Nanobody variants against the bacterial kinase RsbW

The surface this nanobody covered on the bacterial serine/threonine-protein kinase RsbW was mostly helical. Tyrosine, leucine and isoleucine side chains formed a hydrophobic patch, bordered by charged residues and a neighbouring loop. All structures and binding outcomes here were predicted by computer, and none was measured.

Target sequence: MSQNRINLEIEIPTQTRYLGLIGNIGEQLARDLSGYAGDHDLLAYTLNLVLTEALSNVMKYAGSENQILRVCINIEADTLSIQVHDQGRGFDLDKLPSTEPESLSERGRGIFIMRQLMDSVDYRKTEAGNVLEMKKKLA

Starting nanobody: QLQLVESGGGLVQAGGSMRLSCAASGFNFIILMGWHRQAPGKQRELVAKIIDIVTNYDDSVKGRFTISRDNTKNTVYLQMNSLKVEDTAVYYCAALDPPKKGGEFYWGQGTQVTVSS

Structure prediction before any mutation:
């Protein structure tokens, strides 16, 4: 079976000045994705938005200050996977609001966005640290 | 009903300034909005976008264009300075509406910007 396999791994300091960079990388990946039959503009905006929100939440809530975050963007078998790895104390994703907030500044806005745009959103502890993982079917 | 309405386009001399507005109605809040443009005979291209507080610009407009947002009015603006003839295009407002599962992408009808030499 022929597969379009893409794997990007990026390490950044836990600093908000790098959010735009990571968002732009995801956006460009979406625009250049060959064989994607969907709306490239929609996917590009989606990737930029979910990457930005995922990183913002990890930086804000995981207790990962002064650490390196590892961002993984993977496309395999028409499934897009985004992971953000942190070494902080973590947080409880299920205790953040997941309903539509009334303003952009409300706590949990990023989680709501990620859950609406992605097919799954999960944050778990592993032996190597915490992992925020989002998946979306591209077909 | 969700709508995006652009305004502020028109004729301007090269070197001049212009401000475009895009009002979003029917949205509960605006997270991601952007401006795209399409010159005659060319493909539509991204000009600028804003996601929460993070802005991104096409290289051709960096330092000349500024995107900003007024959340109390659900309106995004594009301030265009030092305009060039090459900036002549129809400018479209675009928004991603995350409240619906999978998101929905919306376009405005466009506003013409003409930069004369």
């Amino acid at each position: 079976m022929s597969q379009n396999r893409i794997n990007l791994e990026i390490e950044i300091p836990t600093q908000t000045r790098y959010l735009g960079l990571i968002g732009n990388i995801g956006e460009q990946l979406a625009r250049d994705l060959s064989g994607y039959a969907g709306d490239h503009d929609l996917l590009a905006y989606t990737l930029n938005l979910v990457l930005t929100e995922a990183l913002s939440n990890v930086m804000k809530y995981a207790g990962s200050e002064n650490q390196i975050l590892r961002v993984c963007i993977n496309i395999e078998a028409d499934t897009l996977s985004i992971q953000v790895h942190d070494q902080g104390r973590g947080f409880d994703l299920d205790k953040l609001p997941s309903t539509e907030p009334e303003s952009l500044s409300e706590r949990g806005r990023g989680i709501f966005i990620m859950r609406q745009l992605m097919d799954s959103v999960d944050y778990r502890k592993t032996e190597a640290g915490n992992v925020l993982e989002m998946k979306k079917k591209l077909a | 009903q969700l709508q995006l309405v652009e305004s502020g386009g028109g004729l301007v001399q090269a070197g001049g300034s212009m401000r475009l507005s895009c009002a979003a109605s029917g949205f509960n809040f605006i997270i991601l909005m952007g401006w795209h443009r399409q010159a005659p005979g060319k493909q539509r291209e991204l000009v600028a976008k804003i996601i929460d507080i993070v802005t991104n610009y096409d290289d051709s407009v960096k330092g000349r264009f500024t995107i900003s947002r007024d959340n109390t009015k659900n309106t995004v603006y594009l301030q265009m300075n030092s305009l060039k003839v090459e900036d002549t295009a129809v400018y479209y407002c675009a928004a991603l509406d995350p409240p619906k599962k999978g998101g929905e992408f919306y376009w405005g009808q466009g506003t013409q910007v003409t930069v004369s030499s």

Residues were numbered sequentially along each chain, not by an antibody scheme.

The first variant changed lysine 100 to asparagine and glycine 102 to methionine, both in CDR3, and ranked lower than the start. Lys100 had only grazed the target's Gln116, while Gly102 had formed a backbone-to-backbone hydrogen bond with it. The variant could not be placed reliably on the target. Losing glycine's flexibility may have strained the loop, but neither swap was tested alone.

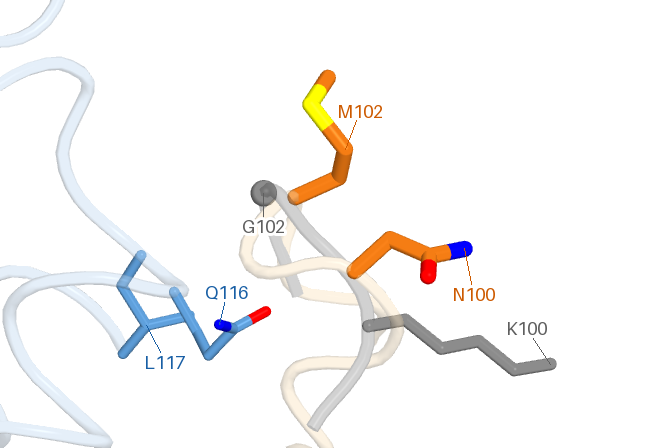
Lysine 100 to asparagine and glycine 102 to methionine, laid onto the earlier pose near target Gln116 and Leu117, with old side chains gray, new ones orange and target residues blue. Throughout, dashed lines are the polar contacts of just the one model drawn; the text follows the consensus of the predictions, so the two can differ.

Swapping isoleucine 51 to valine and valine 54 to isoleucine in CDR2 ranked higher, giving a new best design so far. The shorter side chain at 51 kept the target's Leu49 and traded Asn48 for Thr52. The longer one at 54 settled against the target's Leu19, which valine had only brushed. The pair probably fitted the helical surface better, though the credit could not be divided.

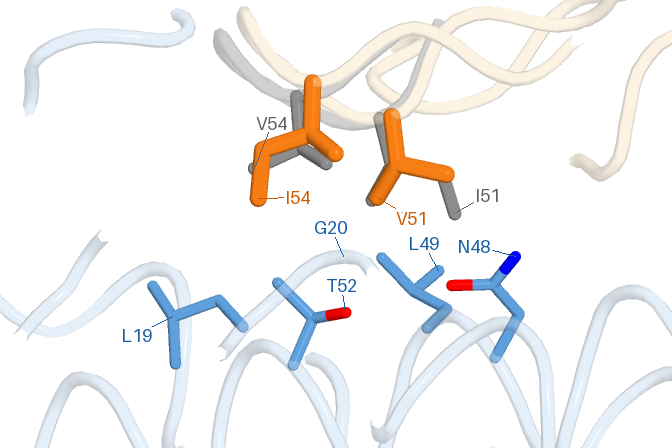
Isoleucine 51 to valine and valine 54 to isoleucine, with target Leu19, Gly20, Asn48, Leu49 and Thr52.

With phenylalanine 29 changed to proline in CDR1 and aspartate 52 to phenylalanine in CDR2, the design ranked far lower. Phe29 had lain against the target's loop at Pro101 and Leu104 and its helix at Arg109, Phe112 and Ile113. Asp52 had formed a salt bridge with that arginine. No dependable pose emerged, so the cause was uncertain: proline may have distorted CDR1, or the missing charge may have mattered.

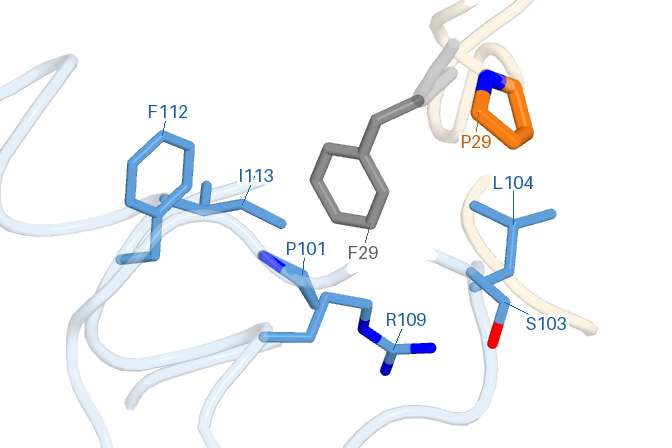
Phenylalanine 29 to proline, laid onto the earlier pose among target Pro101, Leu104, Arg109, Phe112 and Ile113.

Glycine 34 to asparagine in CDR1, combined with leucine 96 to methionine in CDR3, also ranked far lower. Gly34 had lightly touched the target's Tyr45, and Leu96 had rested on both Tyr45 and Leu117. Crowding around the tyrosine was a plausible cause, but the variant's placement was too uncertain to confirm it.

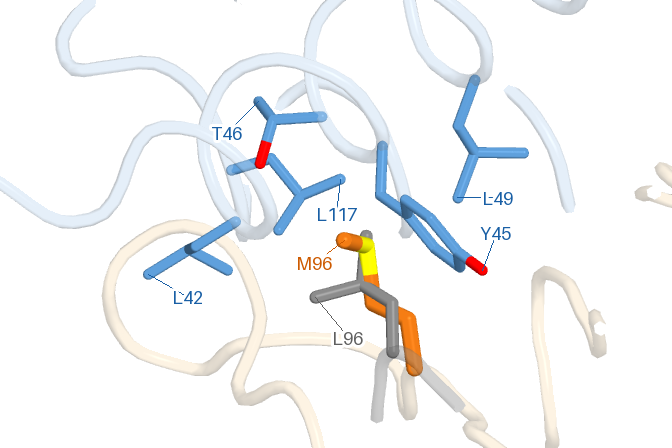
Leucine 96 to methionine, laid onto the earlier pose near target Tyr45, Leu49 and Leu117.

Changing phenylalanine 29 to leucine left the rank about the same, and the swap was not kept. Leucine held on to the target's Pro101, Ser103, Leu104 and Arg109 but no longer reached Phe112 or Ile113. The ring's extra reach apparently added little.

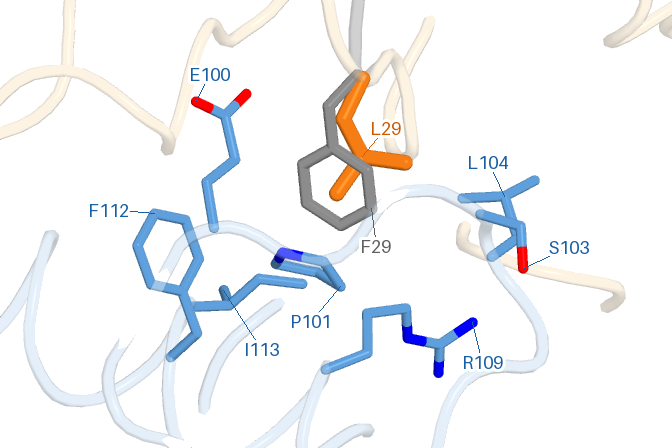
Phenylalanine 29 to leucine, with target Pro101, Leu104, Arg109, Phe112 and Ile113.

Proline 99 to valine in CDR3 ranked far higher and was carried forward. Like proline, valine lay against the target's Glu100 and made a backbone hydrogen bond to Gln116, though it gave up Phe112. Those contacts did not explain the gain. Nearby, however, the binder's Leu96 picked up the target's Leu49, and its Pro98 picked up Leu117. Removing the proline ring may have let CDR3 settle better onto the hydrophobic patch.

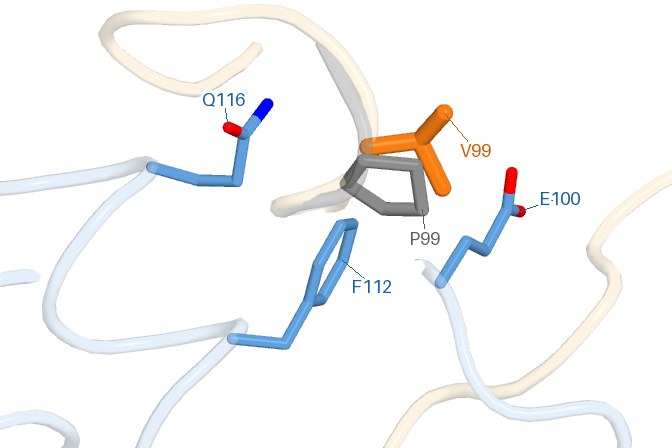
Proline 99 to valine, with target Glu100, Phe112 and Gln116.

Further along CDR3, phenylalanine 105 to arginine ranked far lower. The ring had covered the target's Asp41, Leu42 and Tyr45. Arginine formed salt bridges with Asp39 and Asp41 but left Leu42 and Tyr45, and the binder's Leu96 lost the target's Leu117. Charge pairs at a surface compete with water, and these seemingly could not repay the lost hydrophobic packing.

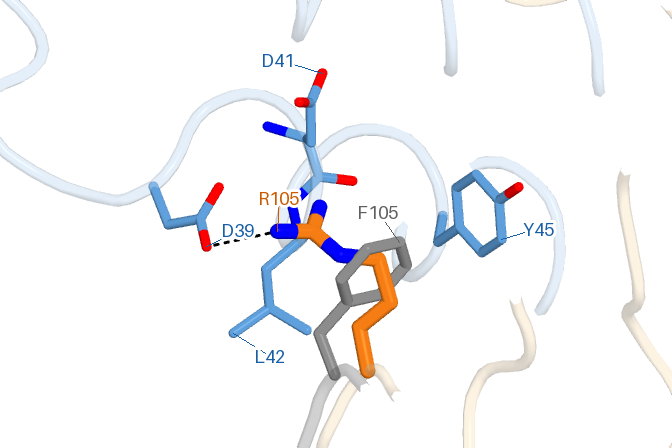
Phenylalanine 105 to arginine, with target Asp39, Asp41, Leu42 and Tyr45.

A variant changing asparagine 28 to tyrosine in CDR1 ranked about level with the best design so far, which stayed as it was. Asparagine's hydrogen bond to the target's Glu100 gave way to a glancing contact, suggesting that the bond was worth little.

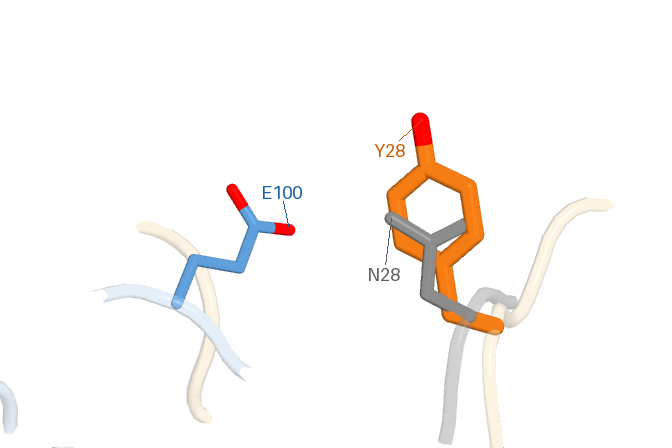
Asparagine 28 to tyrosine, beside target Glu100.

Leucine 32 to isoleucine, also in CDR1, ranked higher and was kept. Isoleucine retained the target's Tyr45 and Leu49 and added Asn48, although the binder's Leu96 lost touch with Leu49. The two side chains are the same size, so branching nearer the backbone may have suited this helix better.

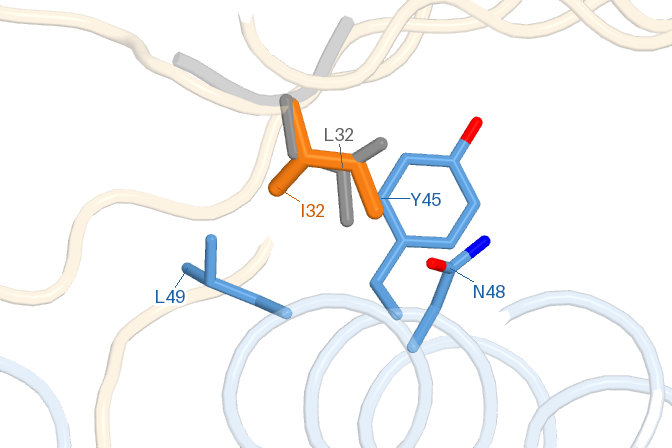
Leucine 32 to isoleucine, with target Tyr45, Asn48 and Leu49.

Taking the new isoleucine 32 to asparagine made no real difference to the rank, and isoleucine stayed. Asparagine lost the target's Asn48 but still met Tyr45 and Leu49, and it hydrogen-bonded to the Tyr45 backbone. That bond may have offset the reduced packing, giving a polar residue another way to fill the site.

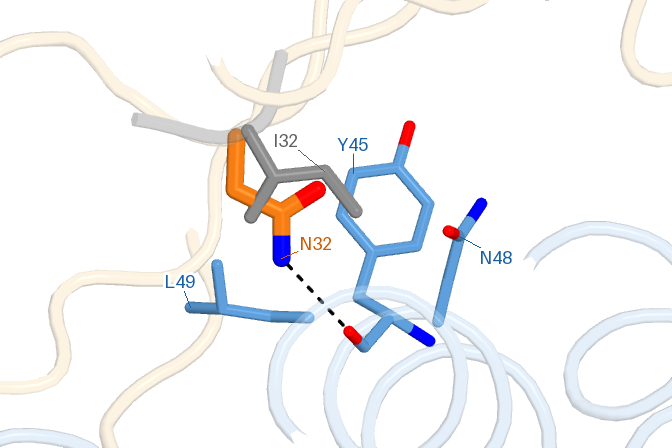
Isoleucine 32 to asparagine, with target Tyr45, Asn48 and Leu49.

The design ranked far lower after a swap of proline 98 to methionine in CDR3. Methionine kept proline's contacts with the target's Ile113 and Leu117, adding Leu49 and a backbone hydrogen bond to Gln116. Meanwhile CDR1 lost ground: Asn28, Phe29 and Ile32 parted from the target's Glu100, Ile113 and Leu49, respectively. The longer side chain may have displaced its neighbours, or CDR3 may have needed proline's rigidity here.

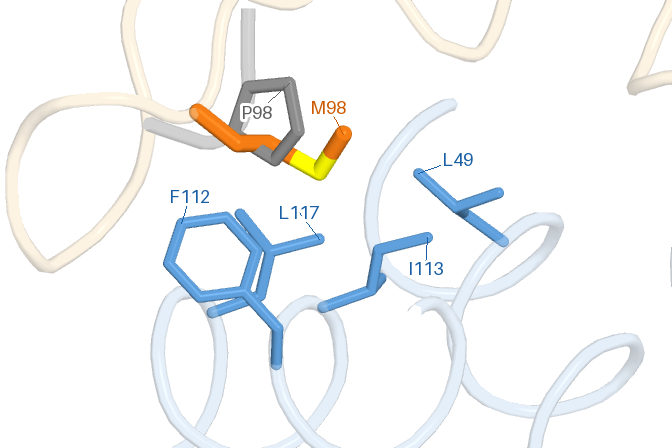
Proline 98 to methionine, with target Leu49, Phe112, Ile113 and Leu117.

Phenylalanine 29 to serine ranked about the same and was set aside. Serine made no lasting contact where the ring had touched the target's Pro101, Leu104, Phe112 and Ile113. This position therefore seemed to contribute little despite its packing. The earlier drop with Pro29 and Phe52 more likely came from proline's backbone constraint or the swap at 52 than from losing the ring.

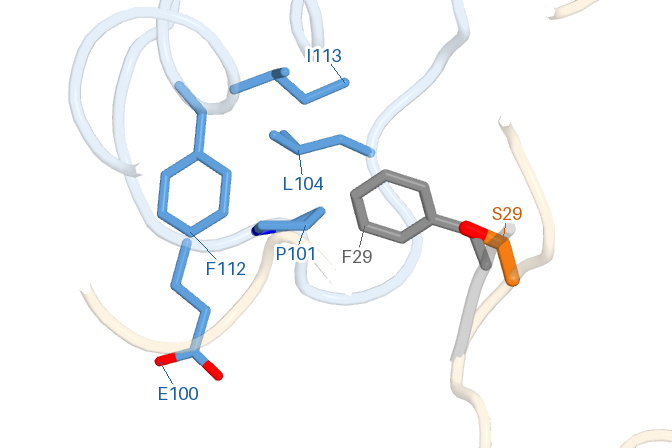
Phenylalanine 29 to serine, with target Pro101, Leu104, Phe112 and Ile113.

Swapping phenylalanine 105 to tyrosine put the design far lower in rank. Both rings lay against the target's Asp41, Leu42 and Tyr45, so the local contacts did not explain the fall. The added hydroxyl may have been poorly accommodated. Elsewhere, the binder's Asp52 came close to the like-charged Glu53 of the target.

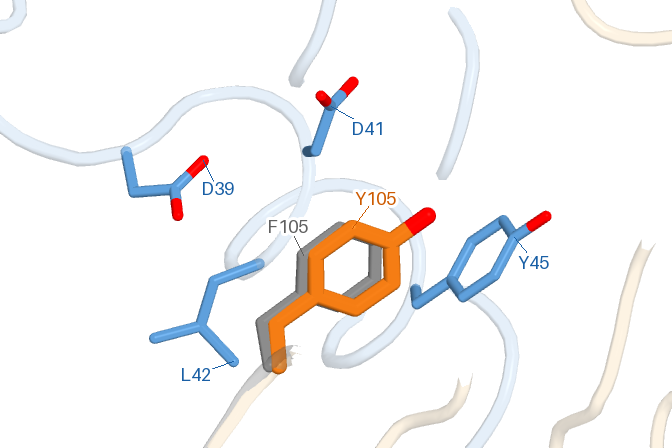
Phenylalanine 105 to tyrosine, with target Asp39, Asp41, Leu42 and Tyr45.

Together, glycine 102 to threonine and phenylalanine 105 to methionine ranked lower. Threonine preserved the backbone bond to the target's Gln116, and methionine touched the same residues as the ring had, but the binder's Lys101 lost its hydrogen bond to the backbone of target Met118. Either a shifted loop or a looser fit at 105 could have been responsible.

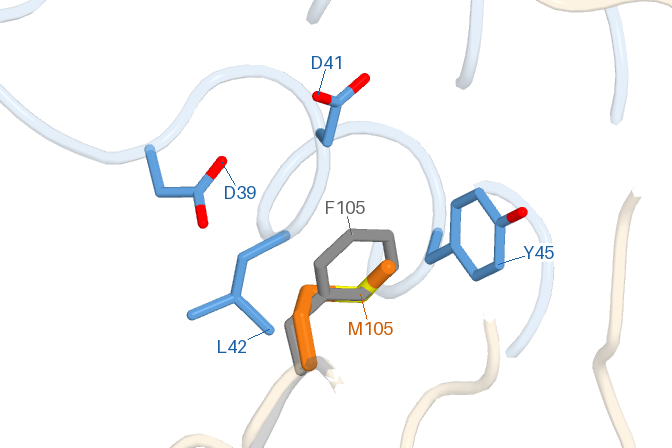
Phenylalanine 105 to methionine, with target Asp39, Asp41, Leu42 and Tyr45.

Glycine 34 to phenylalanine ranked lower as well. Glycine's backbone hydrogen bond to the target's Tyr45 was replaced by ring packing, while the binder's Ile32 and Lys49 lost their packing against target Asn48 and Glu27, respectively. Tyr45 probably needed the room that glycine left, which would also fit the earlier variant containing Asn34.

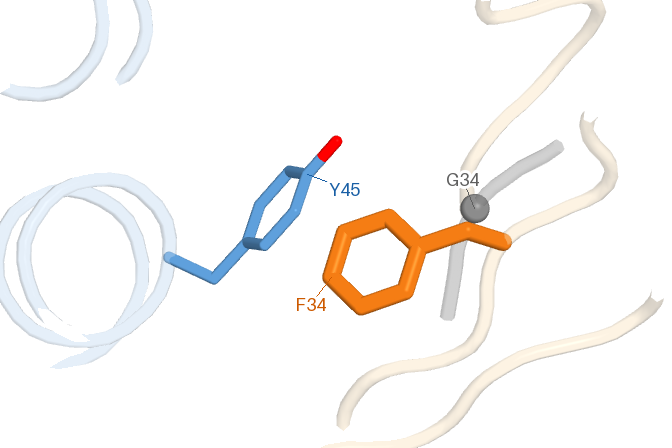
Glycine 34 to phenylalanine, beside target Tyr45.

The best design overall carried four swaps: leucine 32 to isoleucine, isoleucine 51 to valine, valine 54 to isoleucine and proline 99 to valine. It ranked far higher than the start, and its interface was predicted with confidence.

Final nanobody: QLQLVESGGGLVQAGGSMRLSCAASGFNFIIIMGWHRQAPGKQRELVAKIVDIITNYDDSVKGRFTISRDNTKNTVYLQMNSLKVEDTAVYYCAALDPVKKGGEFYWGQGTQVTVSS

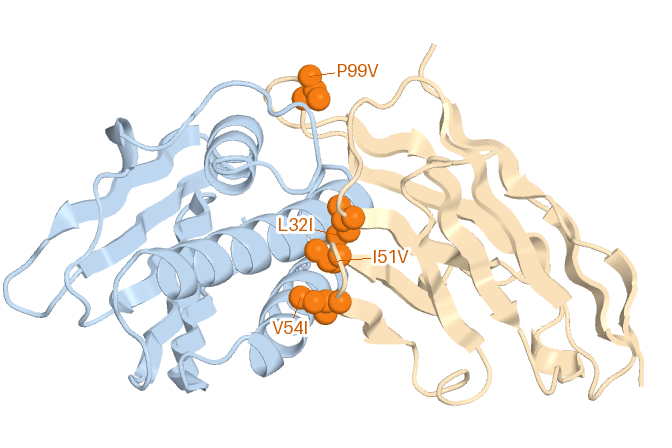
The final complex, with the target pale blue, the binder pale orange and side chains that differ from the start as orange spheres.

The predictions favored a close, largely hydrophobic fit around the target's Tyr45, Leu49 and Leu117. On the binder, that meant phenylalanine at 105, proline at 98, valine at 99, glycine at 34, and isoleucine or asparagine at 32, with Val51 and Ile54 favored as a pair. Leu96, the Asp52 salt bridge to target Arg109 and the Gly102 backbone bond to target Gln116 looked worth keeping, although those positions were changed only alongside others. Positions 28 and 29 tolerated the single swaps tried. The predictions argued against bulk at 34, a long side chain at 98, and a charge or hydroxyl at 105, even where the new residue offered extra contacts.